# Shaping a nanobody against a helical face of UPF0342 protein HMPREF9707_00361

A helical surface that mixes oily and polar side chains poses a double problem. A binder has to cover the hydrophobic groups closely, yet any polar group it buries along the way gives up water and may need a new partner. The site studied here, on UPF0342 protein HMPREF9707_00361 from Falseniella ignava, was such a surface, with phenylalanine, leucine and isoleucine lying among serine, glutamine and glutamate.

Target sequence: MSDTNIYDTANQLEREIRESSQYNALKEAFERIQANETSKKLFEEFSELNVKLQSQQVSGQEMEEADLEKIQALTEQVGLDELISDLILKEQQMSYLINDLNRVITQPLSDLYHK

Starting nanobody (VHH), 123 residues: QVQLQESGGGLVQAGGSLRLTCALSERISSNYFLGWFRQPPGKEREFVASLIESLGIIHYTDSVKGRFTISRDNAENTLYLQMNSLKTEDTAVYYCAAREYKLFKIVDSEFYWGQGTQVTVSS

Backbone model:
């Protein structure tokens, strides 16, 4: 097994992501939600209903009016929940890091097609 | 495809104020992450402020809290960054960014960026 193969480098990158401030902030935000029963339940209900509605939209199914009213109420509650709001911010910070890393990784392909 | 154009940068003395403007090429939904980033000389681009209107969520990096205010004007398709009490360490190229917010799709994200506007704070 070579010390310099591309998959060894990829494994090192994965380790460094796990050590990043962005990843650890996101992990901590998840843990705080799991430790707070009010925020945990709200997050689960919001997530489950969003998945259901997105599936219905993709498959062309009609959405129930009660579900549409419920998602509006949950969305308002999510925006007021400090733990869930913090999680969403940490997700954006992590997304920024991942986007930057992807740009670096794909630069050789960009060089071939875009000069 | 959303195009972004920043304006309002310039040279200002420490303690002064500037308002940055980011024009968006089309009306976007309230489910977008809209944000400001900056790149100080010789450093990586860093987060400054963000807004997700549909959730009522606004965030600032610690170094700008109480001094900077992010806001949006839907009628003008415009994002603002009001910068007060400017310090020399605020000198940077400022970029606005937009990204559709997708819960649980953290790696399925594409950021749209402006070209940047220079802010220089002299002592």
């Amino acid at each position: 097994m070579s010390d310099t193969n591309i998959y060894d480098t990829a494994n090192q990158l994965e380790r460094e992501i796990r050590e990043s401030s962005q990843y650890n902030a996101l992990k901590e935000a998840f843990e705080r939600i799991q430790a707070n029963e009010t925020s945990k339940k709200l997050f689960e209900e919001f997530s489950e209903l969003n998945v259901k509605l997105q599936s219905q939209q993709v498959s062309g199914q009609e959405m129930e009016e009660a579900d549409l009213e419920k998602i509006q109420a949950l969305t308002e509650q999510v925006g007021l929940d400090e733990l869930i709001s913090d999680l969403i911010l940490k997700e954006q910070q992590m997304s920024y890091l991942i986007n930057d890393l992807n740009r670096v990784i794909t630069q050789p392909l960009s060089d071939l097609y875009h000069k | 495809q959303v195009q972004l154009q920043e304006s309002g940068g310039g040279l200002v003395q420490a303690g002064g104020s500037l308002r940055l403007t980011c024009a968006l090429s089309e009306r976007i939904s309230s489910n977008y992450f809209l944000g400001w980033f900056r790149q100080p000389p010789g450093k990586e681009r860093e987060f400054v402020a963000s807004l997700i209107e549909s959730l009522g969520i606004i965030h600032y990096t610690d170094s700008v809290k109480g001094r900077f205010t992010i806001s949006r004007d839907n009628a003008e398709n415009t994002l603002y960054l009001q910068m007060n009490s400017l310090k020399t360490e605020d000198t940077a190229v400022y970029y606005c960014a937009a990204r559709e917010y997708k819960l649980f799709k953290i790696v399925d994200s594409e950021f749209y960026w402006g070209q940047g506007t220079q802010v220089t704070v002299s002592s």

All structures and binding outcomes here were predicted in silico from a model's assessment of the interface, and none was measured. Residues are numbered sequentially along each chain, not by an antibody scheme. In each round, a script edited the best design so far, called the incumbent.

## Round 1: I57K + Y101T + F111M

I57K + Y101T + F111M ranked worse than the starting design. Binder I57 in CDR2 had rested against target S85 and I88. In CDR3, Y101 had also met target I88, while F111 had covered target S95, Y96 and N99. The variant could not be placed reliably, so its contacts were unknown. Removing two rings and bringing a charge toward a hydrophobic residue were both plausible costs, but their effects could not be separated.

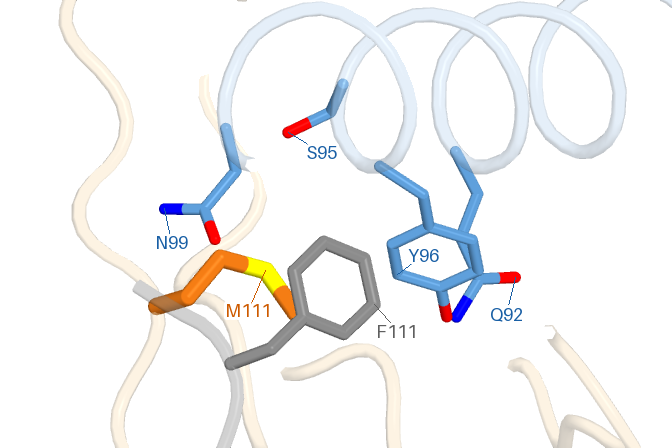
The F111M edit near target Q92, S95, Y96 and N99, with the old side chain in gray, the new one in orange and target residues in blue. The close-ups each come from a single predicted structure, whose polar contacts are dashed; the discussion ignores those that don't recur across predictions.

## Round 2: L55T + E110N

The pair L55T + E110N scored below the incumbent. Binder L55 in CDR2 had leaned on target I88, whereas E110 in CDR3 had only grazed target N99. No trustworthy arrangement emerged for the variant. Threonine offers less nonpolar surface than leucine, which may have mattered beside an isoleucine, though the lost charge could also have contributed.

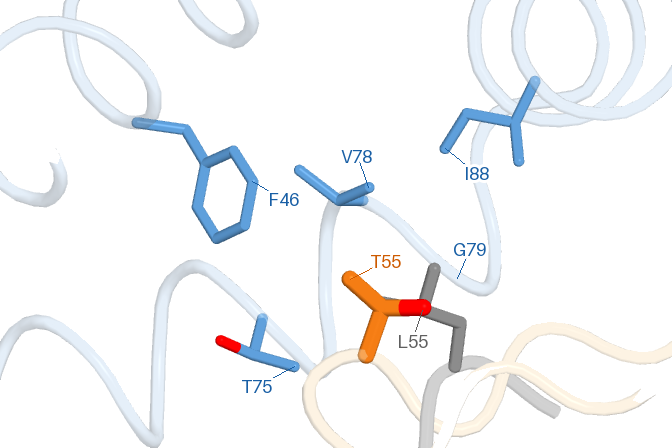
The L55T edit beside target F46, T75, V78, G79 and I88.

## Round 3: F33L + S50L + R99S

With F33L + S50L + R99S, the design came out behind in the prediction. Binder F33 in CDR1 had lain against target Q92, and S50 in CDR2 had just reached target L89. Binder R99 in CDR3 had hydrogen-bonded to target Q92 and S95. The new geometry was uncertain, but a short serine seemed unlikely to span the partners that arginine had linked.

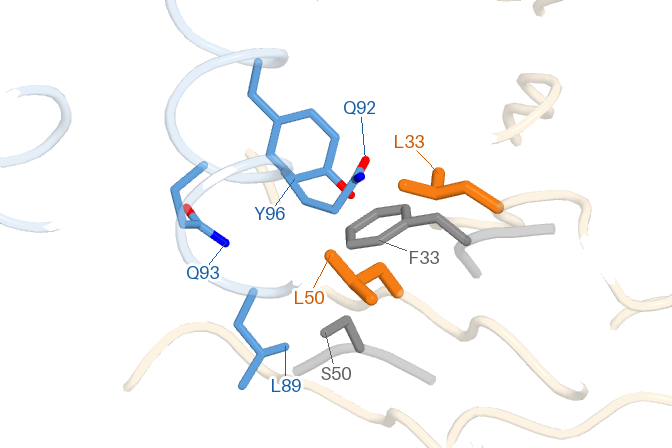
The S50L and F33L edits with target L89, Q92, Q93 and Y96.

## Round 4: H59V + F104L + I106Y

H59V + F104L + I106Y ranked below the incumbent. Binder H59 in CDR2 had contacted target L89, and F104 in CDR3 had met target F43 and S47. Binder I106 had nestled among target E91, M94 and S95, with a backbone hydrogen bond to that serine. Tyrosine might have been too bulky for this spot, but with three edits and no dependable structure, the cause remained open.

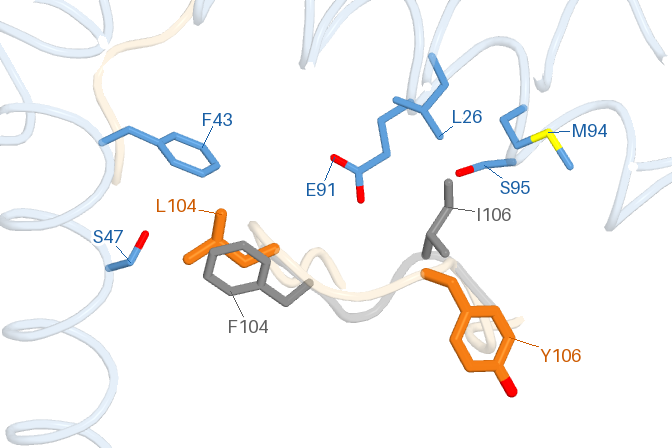
The F104L and I106Y edits among target F43, S47, E91, M94 and S95.

## Round 5: S50F

The single edit S50F scored below the incumbent, which was still the starting design. The binder's serine had made only marginal contact with target L89, and the phenylalanine variant had no convincing placement. A rigid ring may have been awkward to accommodate here, although no reliable contacts were available to show it.

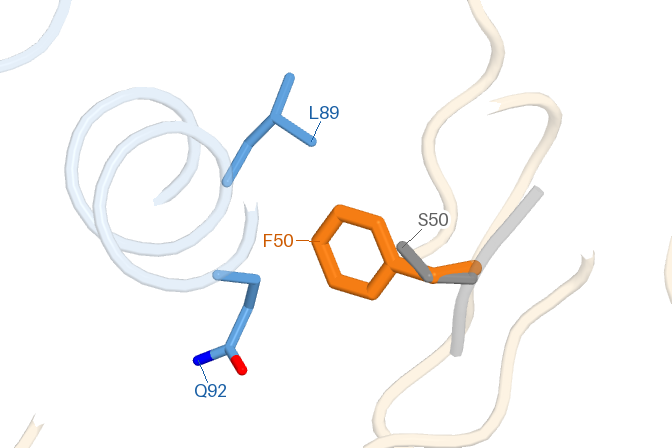
The S50F edit next to target L89 and Q92.

## Round 6: F111W

F111W ranked better and became the incumbent. The binder's tryptophan covered target S95, Y96 and N99 as phenylalanine had, and added a hydrogen bond to S95. Elsewhere, binder I57 gained contact with target G79, while binder L55 eased away from target I88.

Because this edit stood alone, the gain belonged to it. Indole combines a broad aromatic face with an NH donor, which probably suited a patch where a serine hydroxyl lay beside a tyrosine ring.

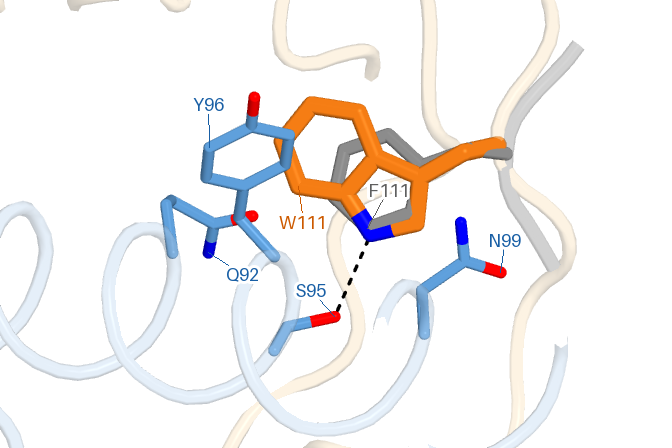
The F111W edit with target Q92, S95, Y96 and N99.

## Round 7: L55Y + F104R

With L55Y + F104R, the modelled interface improved, and both edits were carried forward. Binder L55 had by now only skimmed target T75, V78, G79 and I88, whereas tyrosine settled against target F46, T75, V78 and I88. Binder R104 gave up phenylalanine's close contact with target F43 and S47, merely brushing them and E91. Binder Y101 also gained a hydrogen bond to target E91, and binder L103 reached target N50.

The tyrosine's fuller coverage of a mostly nonpolar patch was an appealing explanation, but neither edit was tested alone.

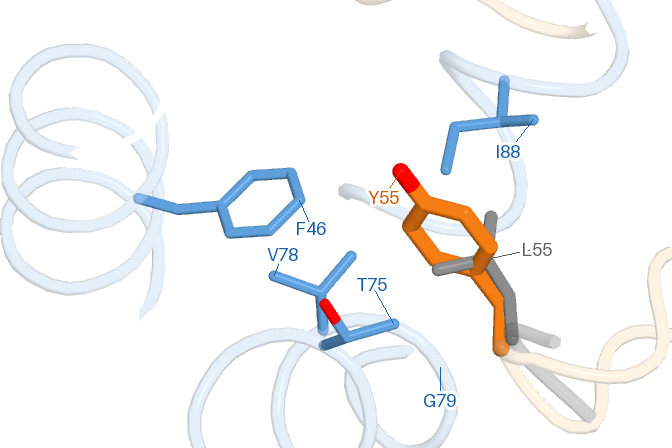
The L55Y edit among target F46, T75, V78, G79 and I88.

## Round 8: S50M + L103F + R104N

S50M + L103F + R104N came out ahead in the prediction, and all three edits entered the incumbent. Binder M50 lay against target L89 and Q92, where serine had scarcely reached L89. Binder F103 kept leucine's contacts with target F46, S47 and N50 and added F43. Binder N104, like the arginine before it, stayed at the fringe of target F43 and S47.

Flexible methionine may have fitted where the ring of round 5 did not, and binder F103 may have profited from two aromatic neighbours. Each edit's share was unresolved.

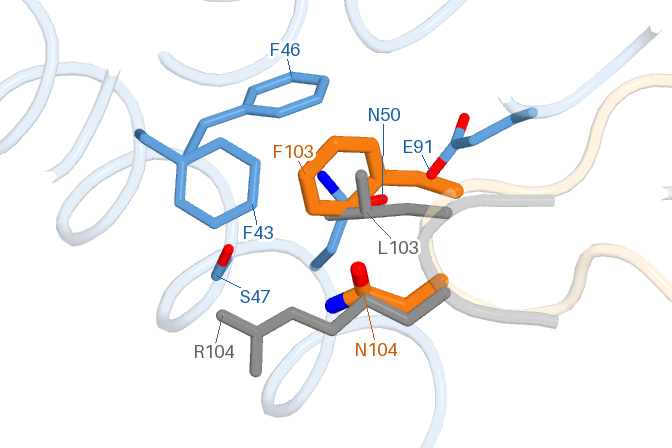
The L103F and R104N edits near target F43, F46, S47, N50 and E91.

## Round 9: I52Y + Y101N

I52Y + Y101N ranked far worse than the incumbent. Binder I52 in CDR2 had lightly touched target I88, while binder Y101 had pressed against target I88 and E91 and hydrogen-bonded to the glutamate. The variant's position was too uncertain to interpret. Asparagine can donate a hydrogen bond but lacks tyrosine's reach and ring, a possible cost alongside crowding from the new binder Y52.

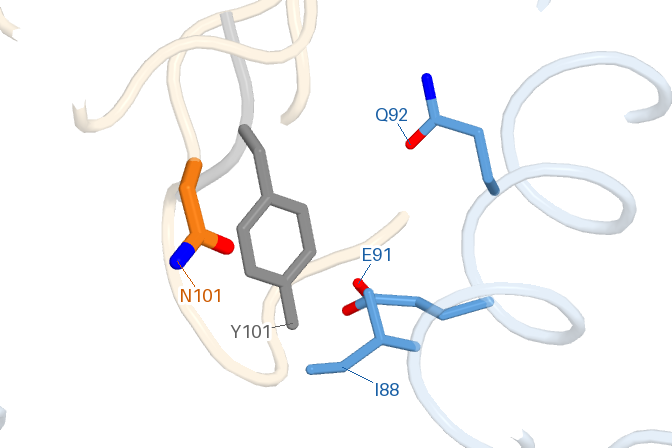
The Y101N edit beside target I88, E91 and Q92.

## Round 10: S54Y + N104W

After S54Y + N104W, the modelled interface deteriorated sharply. Both rings turned glancing contacts into closer ones, binder Y54 with target T75 and binder W104 with target F43. Their neighbours lost ground, however: binder Y55 parted from target I88, and binder F103 from target N50. Extra bulk at the rim may have displaced side chains that were already well seated.

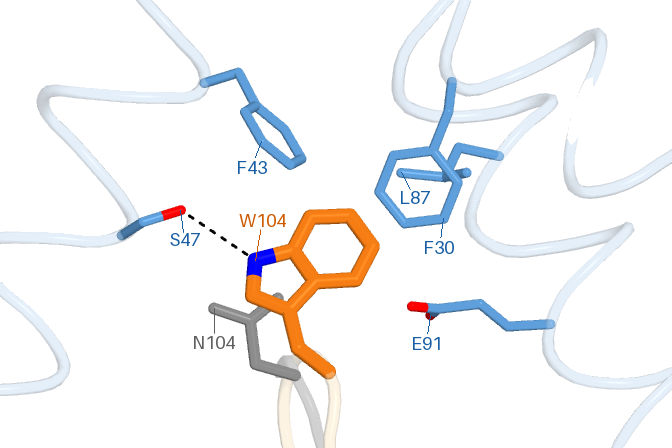
The N104W edit with target F30, F43, S47, L87 and E91.

## Round 11: Y55W

Y55W was expected to reduce affinity greatly and was not kept. The binder's tryptophan met target F46, T75, V78 and I88, just as tyrosine had, so the contacts did not explain the result. The wider ring or the missing hydroxyl might have been responsible.

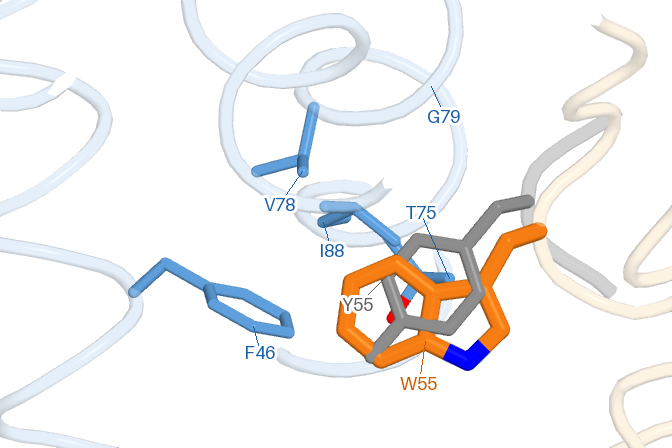
The Y55W edit near target F46, T75, V78, G79 and I88.

## Round 12: F103Q + I106E

The combination F103Q + I106E scored far below the incumbent. Binder F103 had occupied the patch formed by target F43, F46, S47 and N50, and binder I106 had adjoined target E91 and M94. The prediction did not settle on a credible complex. Glutamine would have removed aromatic packing, while glutamate could have been repelled by target E91, and either might have hurt.

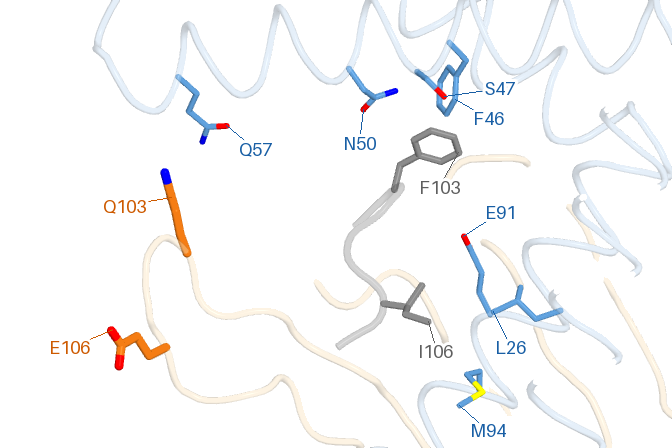
The F103Q and I106E edits laid onto the incumbent's pose, near target F46, S47, N50, E91 and M94.

## Round 13: F33A + W111L

F33A + W111L came out behind the incumbent. Binder A33 hardly reached target Q92. Binder L111 still met target Y96 and N99 but lost both packing and hydrogen bonding with S95, and the backbone bond between binder I106 and target S95 disappeared too. Binder framework residue F47 gained contact with target Q93, apparently too little to offset the looser hold on that helix.

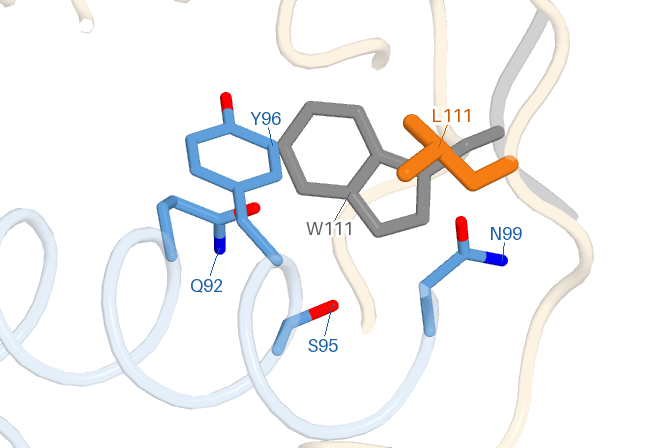
The W111L edit beside target Q92, S95, Y96 and N99.

## Round 14: Y101I + I106T

With Y101I + I106T, the design ranked much worse. Binder I101 lost tyrosine's contacts with target I88 and E91, including the hydrogen bond, and only brushed Q92. Binder T106 retained target E91 but lost M94 and the backbone bond to S95.

The changes spread. Binder I52 met target Q92, and binder R99 gained a salt bridge to target E91 and packing against S95. Meanwhile, binder F47, M50 and I57 lost target L89, Q92 and G79, respectively. Even a new salt bridge seemed unable to repay those losses.

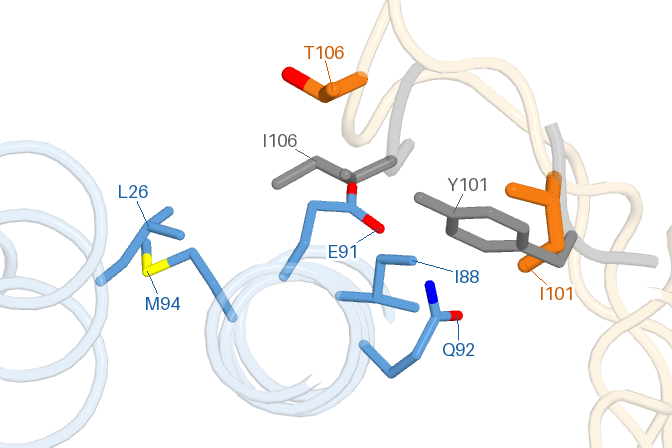
The I106T and Y101I edits among target L26, I88, E91, Q92 and M94.

## Round 15: Y55S + I57N + H59Q

Y55S + I57N + H59Q fell far behind in the prediction. In the incumbent, binder Y55 had covered the patch around target V78, and binder I57 had met target G79, S85 and I88. Binder H59 had rested on target S85 and L89, hydrogen-bonding to the serine's side chain and backbone. No reliable binding geometry was found, but these polar replacements probably stripped CDR2 of much of its packing surface.

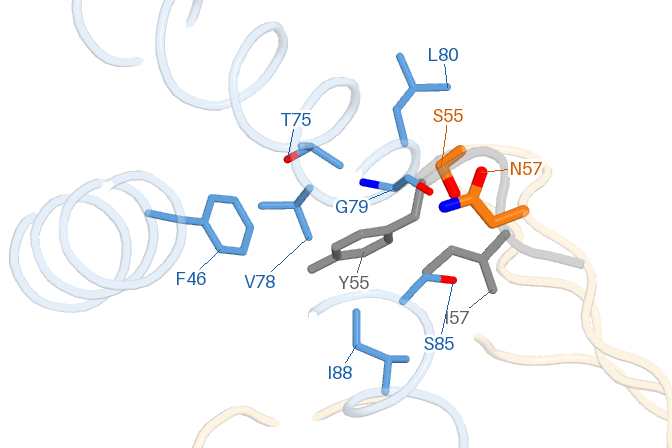
The Y55S and I57N edits laid onto the incumbent's pose, near target F46, T75, V78, G79, S85 and I88.

## Round 16: H59L

H59L ranked about level with the incumbent, which stayed in place. The binder's leucine kept contact with target S85 and L89 but lost histidine's hydrogen bonds. Binder W111 gained target Q92, while binder F37 lost target Y96 and binder M50 lost target Q92. Those hydrogen bonds may have offered little net benefit over bonds to water, or leucine's nonpolar contact may have compensated for them.

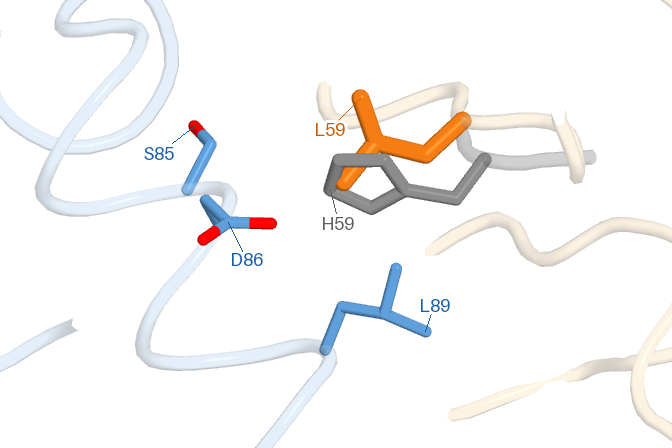
The H59L edit next to target S85, D86 and L89.

## The final design

The best design was the incumbent from round 8, which ranked far better than the start. It carried S50M + L55Y + L103F + F104N + F111W, with binder position 104 having passed through arginine. Its interface was predicted with confidence, although real binding remained untested.

Final sequence: QVQLQESGGGLVQAGGSLRLTCALSERISSNYFLGWFRQPPGKEREFVAMLIESYGIIHYTDSVKGRFTISRDNAENTLYLQMNSLKTEDTAVYYCAAREYKFNKIVDSEWYWGQGTQVTVSS

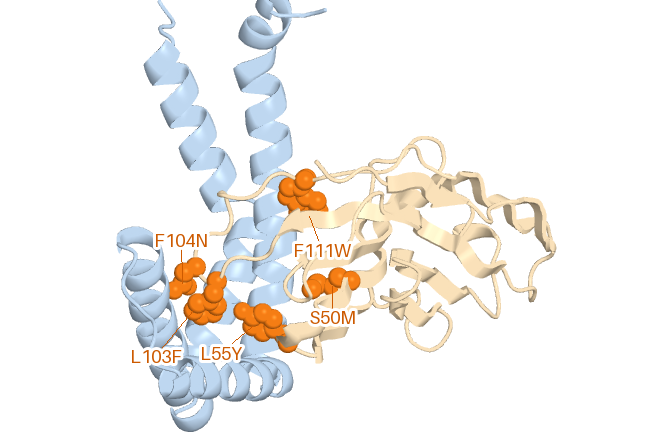
The whole final complex, with the target in pale blue, the binder in pale orange and side chains that differ from the start as orange spheres.

## What this target wants from a binder

The predictions favored aromatic side chains matched to their patches. The clearest case was tryptophan at binder position 111, covering target Y96 and N99 while hydrogen-bonding to S95. At binder position 55, tyrosine was strongly preferred to tryptophan against target F46, T75, V78 and I88. Evidence from combined edits also supported binder F103 against target F43 and F46, and binder Y101 spanning target I88 and E91.

Between the rings, the favored design used nonpolar side chains: binder M50 at target L89, I57 at target I88, and I106 at target M94. Binder F33 lay over target Q92, and binder R99 supplied hydrogen bonds to target Q92 and S95. Binder position 59 accepted histidine or leucine, and position 104 needed no close contact. Binder F37 and W113 against target Y96, and binder V107 against target I98, were never varied, so their preferences remained unknown.

The predictions disfavored phenylalanine at binder position 50, the paired addition of large rings at 54 and 104, and combinations that replaced the central packing residues with smaller or more polar ones. They favored close nonpolar coverage of the helices, with hydrogen-bond donors within reach of target E91 and S95.